The target was a peptidylprolyl isomerase from Myxococcota.

Target sequence: MGAKHLLVMYAGSRRAPPHVTRSRDEARALAEQALKRAQQGARFEDLVAQYSDEPGAAGRGGDLGRFPKGAMVREFEQALENVAVGALSGVVETPFGFHVIVRTH

Starting nanobody (VHH), numbered sequentially along the chain: EVQLVESGGGLVQPGGSLRLSCAASGFTVSNWYMSWVRQAPGKGLEWVSYILGDGGITNYADSVKGRFTISRDNSKNTLYLQMNSLRAEDTASYYCARIYFLGDAFAVWGQGTLVTVSS

This is the structural model for those sequences.
């Protein structure tokens, strides 16, 4: 599998950096905003730089590369299985927060 | 061949310090998310610390915060764990690992180095 994503984290979500203080509901709303902008033609790499809380994501444009099945949490991989190569997901919740995903492989 | 080799373990008195090293070959440590984990005798694995991205973000288990410091030297392709104020409960085999940020899977493990903290 392969993907790009942006990840909106919330206070207490898994591996959230200390500066992330927003609530879960605020995180979902931001991810939904990012999805809408992606659907309206905004560059995904720009949305990653603006919305993603994953450390280092902006420098990679949200790219996760290729990875074997089982490498990511179940919720992420299950959502990715339902996304066509080149397509955009909806908002996906995992223990890390809320994702918008582009399947690359 | 991708490899991780830990070193620097040994016997130390309570309150003492050790620095563990993890030499990487076959990949560049600064391109990956790296972690230290430990296993006390007869117990399961316990996450200790990780370092993410290009080295700007670190995190620690509550049991080691303020005492342990994870770092890396990209010129030597090596990960470190500085352990200060050691306690008997820190006795364990210590492993470095390459991890996926969005998962529990370890892509590569070292063989481990034993740390024993006793009088």

All structures and binding outcomes here were computed predictions, and none was measured in an experiment.

The first mutant, N31Y, was predicted to bind better than the starting design. Asn31, in the binder's CDR1, had made no consistent contact with the target. Tyr31 lay against the target's helical Gly59 and Arg60 and hydrogen-bonded to Arg60 through its own backbone. Nearby, the binder's Tyr33 gained packing with target Arg15 but lost its hydrogen bonds to Glu54 and the Pro55 backbone. The new hold on the helix probably outweighed those losses, and N31Y was carried forward.

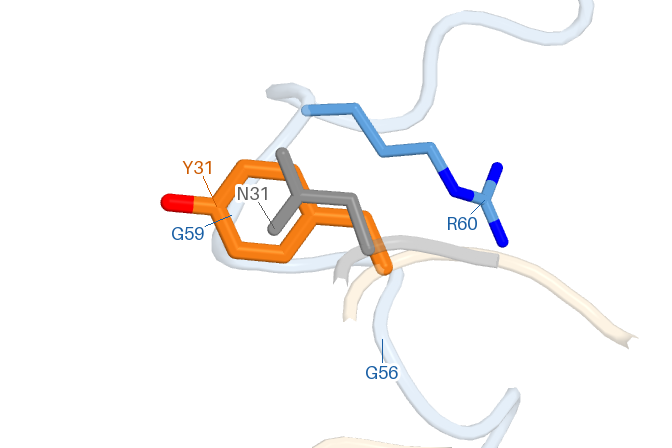
N31Y with the old binder laid onto the new pose, showing the old side chain in gray, the new one in orange and target Gly56, Gly59 and Arg60 in blue. The close-ups each come from a single predicted structure, whose polar contacts are dashed; the text goes by what most predictions agree on, which may be fewer bonds.

F101Y, in CDR3, was computed to be unfavorable against the best design so far. Phe101 had nestled among the target's Met9, Arg15, Glu54 and Pro55, with a hydrogen bond from its backbone to Arg15. Tyrosine kept all of this and also reached target Phe96, so the contacts did not explain the decline. One possibility was the cost of partly burying a hydroxyl. Phe101 stayed.

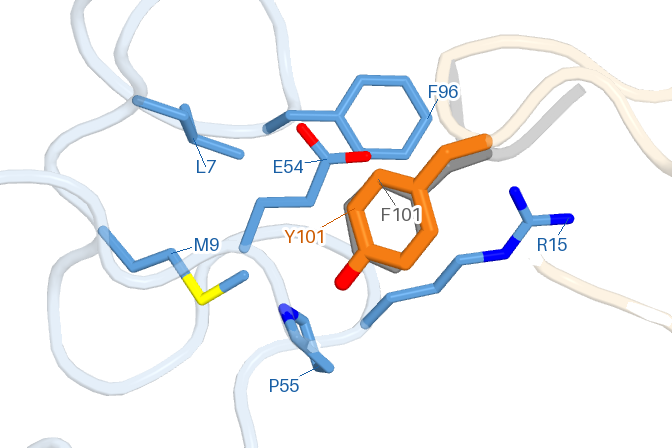
F101Y among target Leu7, Met9, Arg15, Glu54, Pro55 and Phe96.

With D104M, the modelled interface deteriorated sharply. Asp104 in CDR3 had formed salt bridges with Arg14 and Arg15, neighbors in a target loop, whereas the mutant could not be placed reliably on the target. Methionine has no charge to offer a pair of arginines, which suggested that the salt bridges were an important anchor. The edit was dropped.

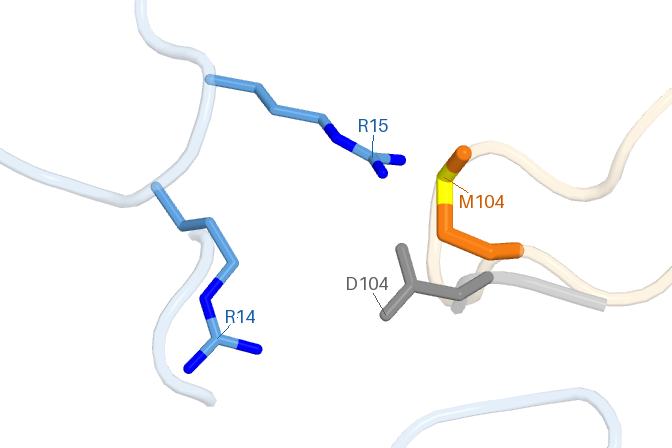
D104M beside target Arg14 and Arg15.

G103F was predicted to be very harmful. The backbone of the binder's Gly103 had hydrogen-bonded to target Arg15, and with phenylalanine there, no dependable binding geometry emerged. Glycine takes little room and allows backbone angles that other residues disfavor, so the ring may have crowded the interface or distorted CDR3. Gly103 was retained.

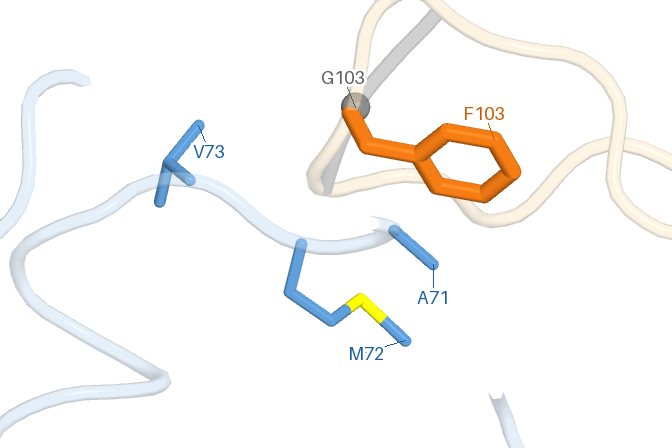
G103F with target Ala71, Met72 and Val73.

The CDR1 mutant W32E was inferior by the score. Trp32 had rested against the target's Arg60 and Leu64, while Glu32 found no lasting partner, even with that arginine in the vicinity. The binder's Tyr33 left target Arg15, packed against Glu54 and recovered its hydrogen bonds to Glu54 and the Pro55 backbone. These gains apparently could not replace the broad surface of the indole, and Trp32 was kept.

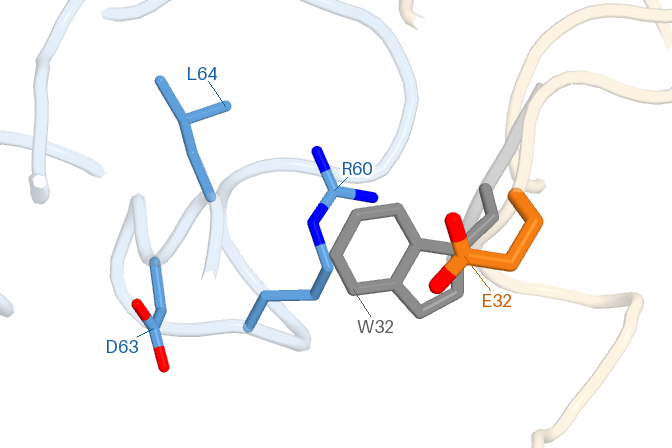
W32E near target Arg60, Asp63 and Leu64.

F101L was predicted to bind far worse than the best design so far. Where the binder's Phe101 had touched target Met9, Arg15, Glu54 and Pro55, the leucine mutant gave no trustworthy arrangement to inspect. Leucine is hydrophobic too, but smaller and branched. Taken with the milder setback from tyrosine, this suggested that the site needed a flat aromatic ring, preferably without a hydroxyl. The mutant was set aside.

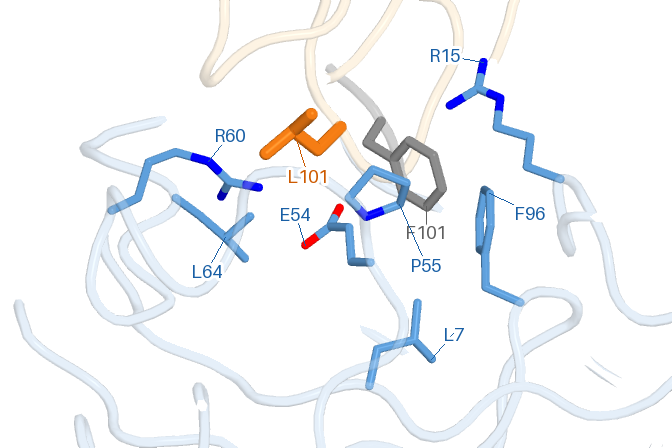
F101L with target Leu7, Arg15, Glu54, Pro55, Arg60, Leu64 and Phe96.

Y100R was computed to be strongly unfavorable and was not kept. Tyr100 in CDR3 had covered a nonpolar patch formed by the target's Phe67, Ala71 and Met72. With arginine, the binder's position became uncertain. A flexible, charged side chain was probably a poor substitute for a ring on that patch, particularly at a site already rich in arginines.

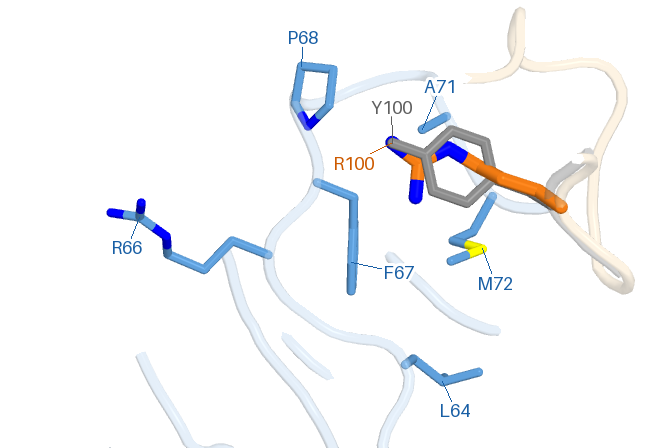
Y100R with target Leu64, Arg66, Phe67, Pro68, Ala71 and Met72.

In CDR2, L52R came out far inferior by the score. Leu52 had made a hydrophobic contact with the target's loop residue Pro55, and the mutant no longer settled into a credible complex. The proline ring offers a charged group little to pair with, so the likely cost was replacing a compact nonpolar contact with a long cation that prefers water. Leu52 remained.

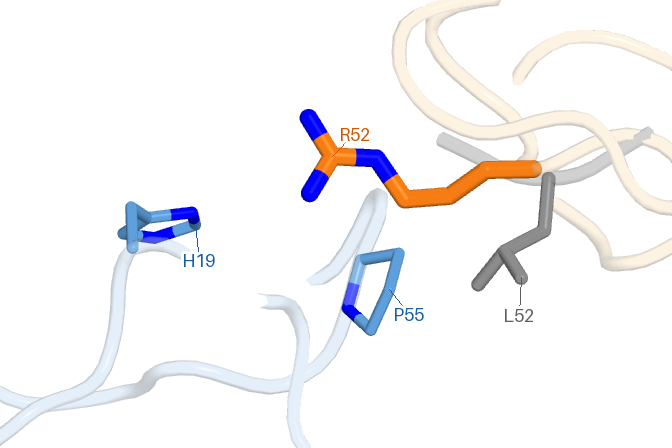
L52R beside target His19 and Pro55.

The double mutant Y31N/Y100R was predicted to bind much worse and was discarded. It removed the binder's Tyr31 ring from target Gly59 and Arg60, and its Tyr100 ring from Phe67, Ala71 and Met72, leaving no reliable model of the contacts. Y100R alone had already caused a large drop, so this result said little about the return to Asn31.

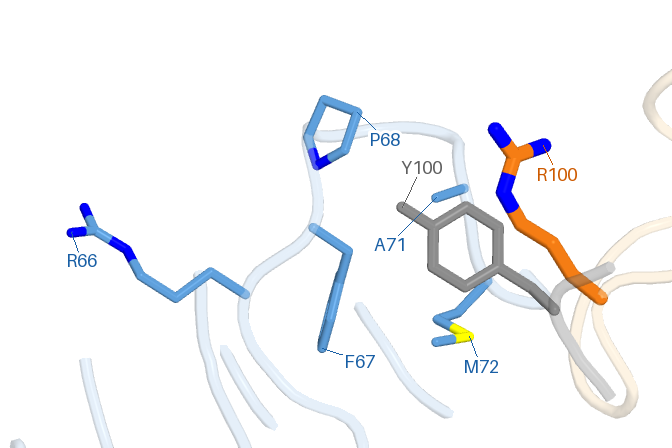
The Y100R edit of Y31N/Y100R, with target Arg66, Phe67, Pro68, Ala71 and Met72.

With I99K, the modelled interface improved. Ile99, near the start of CDR3, had not engaged the target in any steady way. Lys99 brought its positive charge close to target Arg15, a pairing that would ordinarily repel, so the contacts did not account for the gain. An effect on the shape or solvation of the binder's loop was conceivable but unproven. I99K joined N31Y in the best design so far.

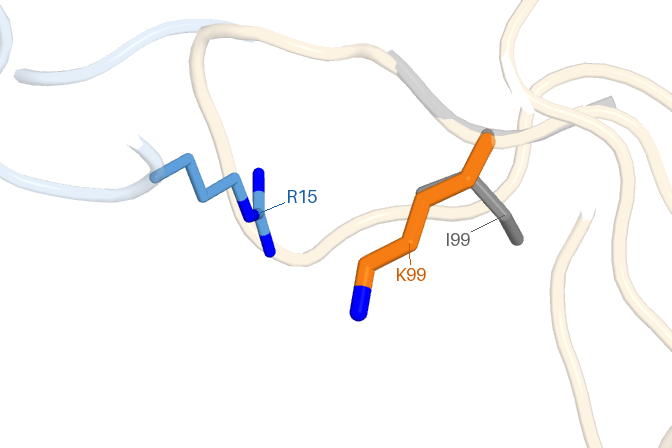
I99K next to target Arg15.

Y33F/F106Y was predicted to be helpful. In CDR1, Phe33 leaned on target Arg15 just as Tyr33 had, and CDR3 position 106 had no persistent target contact with either side chain. The hydroxyl at position 33 thus seemed dispensable in this background, but the unchanged contacts gave no reason for the improvement, and neither edit could be credited alone. Both were carried forward with N31Y and I99K.

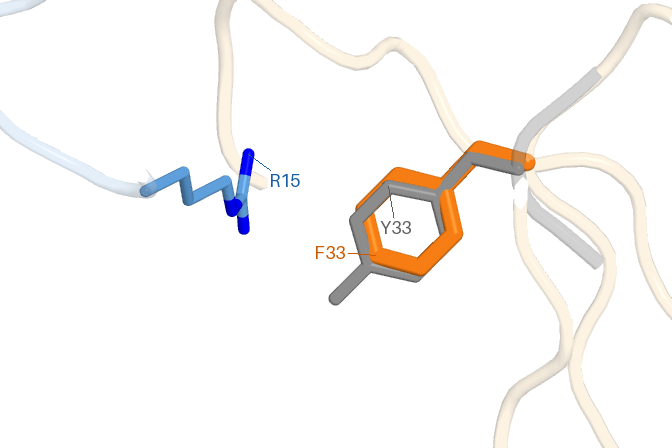
The Y33F edit of Y33F/F106Y, with target Arg15.

W32M/D104L was computed to be highly unfavorable relative to that updated design. The binder's Trp32 had lain against target Arg60 and Leu64, and Asp104 had paired with Arg14 and Arg15. Without them, the predicted placement was too uncertain to interpret. The two effects could not be separated, although the result echoed D104M, where a nonpolar residue had also replaced the acid. Neither edit was adopted.

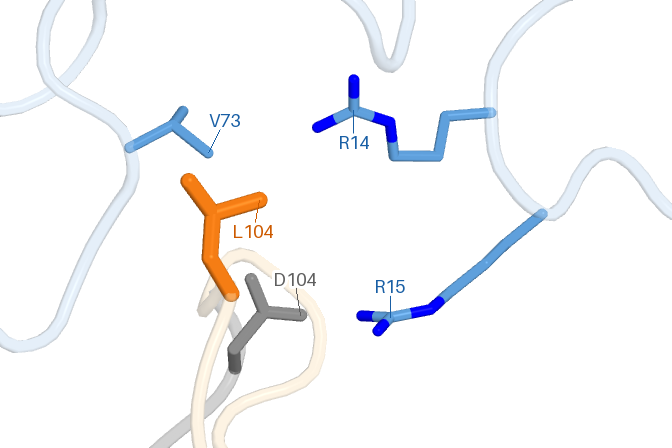
The D104L edit of W32M/D104L, with target Arg14, Arg15 and Val73.

G103F, now made on the design containing Phe33, Lys99 and Tyr106, was again predicted to bind far worse. Gly103 had still supplied its backbone hydrogen bond to target Arg15, and the mutant again lacked a well-defined docking position. The same result in two backgrounds strengthened the inference that this part of CDR3 could not accommodate a bulky side chain, and glycine stayed.

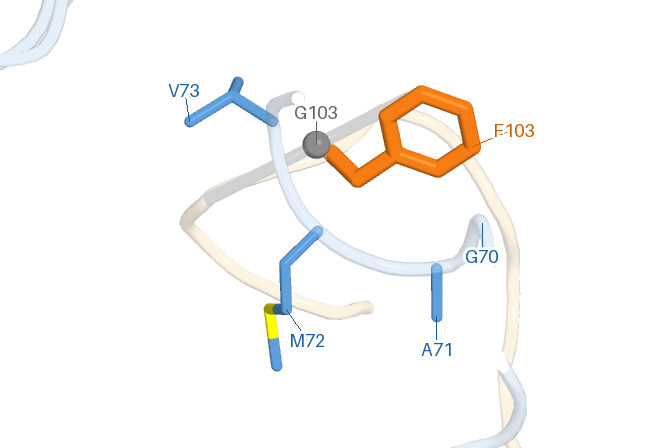
G103F with target Gly70, Ala71, Met72 and Val73.

Y31W/L52F was inferior by the score to the best design so far. The binder's Trp31 preserved the packing with target Gly59 and Arg60 and the backbone hydrogen bond to Arg60, while Phe52 met Pro55 as leucine had. However, the binder's Trp32 lost its contact with target Leu64. One or both larger rings may have nudged CDR1 out of its fit, and the pair was rejected.

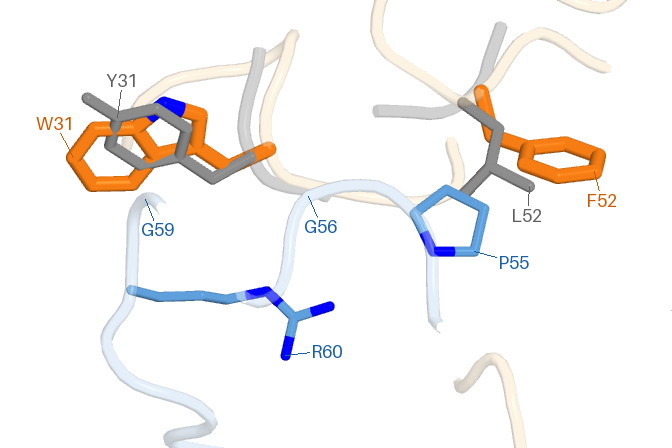
Y31W/L52F with target Pro55, Gly56, Gly59 and Arg60.

L102G made the modelled interface deteriorate severely. Leu102 in CDR3 had sat among the target's His5, Met72, Phe76, Phe96 and His99, and shared a backbone-to-backbone hydrogen bond with Val73. The glycine mutant yielded no convincing complex. Removing the side chain probably emptied a largely hydrophobic pocket and may also have loosened the backbone that paired with Val73. Leu102 was kept.

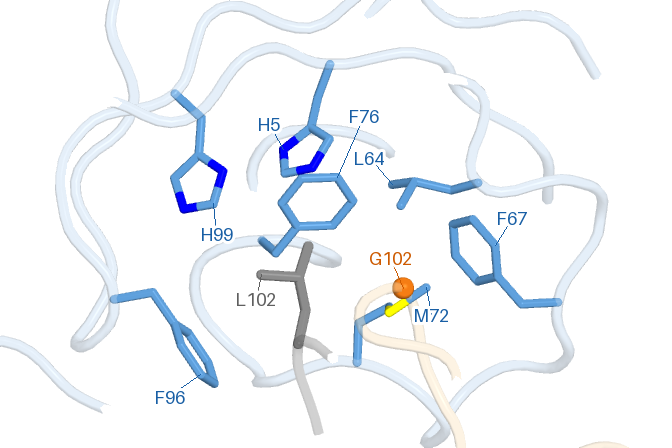
L102G laid onto the earlier design's pose, with target His5, Leu64, Phe67, Met72, Phe76, Phe96 and His99.

Y31I/L52Y was predicted to be harmful. The binder's Ile31 kept the packing and backbone hydrogen bond with target Arg60 but no longer reached Gly59. Tyr52 stayed on target Pro55 and added a hydrogen bond to the Arg15 backbone. Target Leu64 gained a contact with the binder's Leu102 and lost the one with Trp32. That loss, also seen with Y31W/L52F, hinted that CDR1 packing mattered more than the added bond, though neither edit was tested alone. Both were left out.

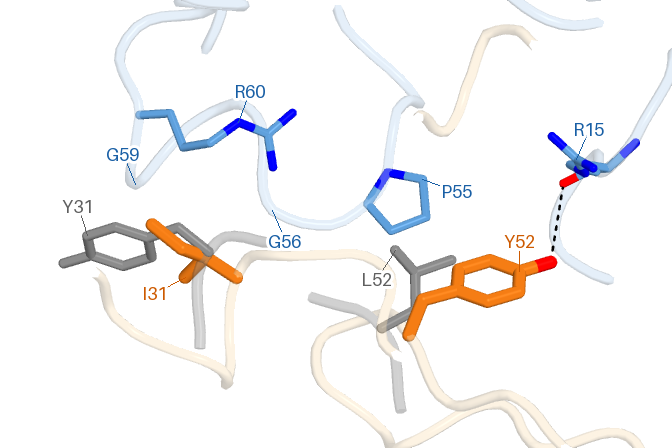
Y31I/L52Y with target Arg15, Pro55, Gly56, Gly59 and Arg60.

F101Y, repeated on the best design so far, was once more computed to be unfavorable. The binder's Tyr101 retained the packing with target Met9, Arg15, Glu54 and Pro55 and the hydrogen bond from its own backbone to Arg15. This time its side chain also bonded to the Arg15 backbone. No lost contact explained the result, but the new bond may not have repaid the cost of taking the hydroxyl out of water. Phe101 was retained.

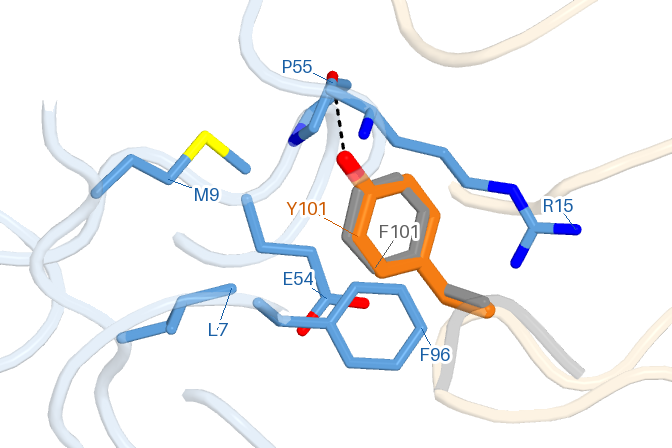
F101Y surrounded by target Leu7, Met9, Arg15, Glu54, Pro55 and Phe96.

The best design overall was N31Y/Y33F/I99K/F106Y. It was predicted to bind far better than the starting nanobody, and its interface was modelled with moderate confidence.

Final sequence: EVQLVESGGGLVQPGGSLRLSCAASGFTVSYWFMSWVRQAPGKGLEWVSYILGDGGITNYADSVKGRFTISRDNSKNTLYLQMNSLRAEDTASYYCARKYFLGDAYAVWGQGTLVTVSS

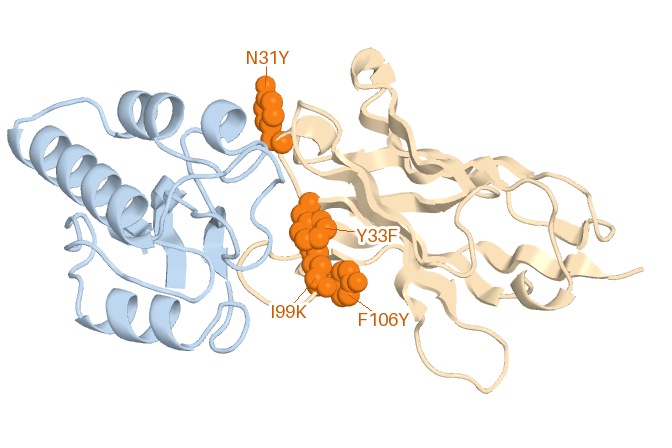
The whole final complex, with the target in pale blue, the binder in pale orange and the side chains changed by N31Y/Y33F/I99K/F106Y as orange spheres.

Against this target, the predictions favored an interface carried by binder positions 100 to 104 in CDR3. They preferred an aromatic Tyr100 on the target's Phe67, Ala71 and Met72, a plain phenyl ring at 101 against Met9, Arg15, Glu54 and Pro55, and a hydrophobic Leu102 in the pocket lined by Met72, Phe76 and Phe96. Glycine at 103 and an acid at 104 completed the stretch, the first bonding to target Arg15 through its backbone and the second pairing with both Arg14 and Arg15.

Around that core, the predictions favored the binder's aromatic Tyr31 and Trp32 against target Gly59, Arg60 and Leu64, and a compact nonpolar Leu52 on Pro55, which the unedited Ile57 also touched. Lys99 and the Phe33 and Tyr106 pair were favored for reasons the contacts did not reveal. The changes to avoid, by these predictions, were arginine at binder position 52 or 100, glutamate at 32, leucine or tyrosine at 101, loss of the side chain at 102, bulk at 103 and a nonpolar residue at 104. An extra hydrogen bond was not enough to make a mutant better in the models, which appeared to reward well-fitted nonpolar packing and an intact charge pairing with the target's arginines.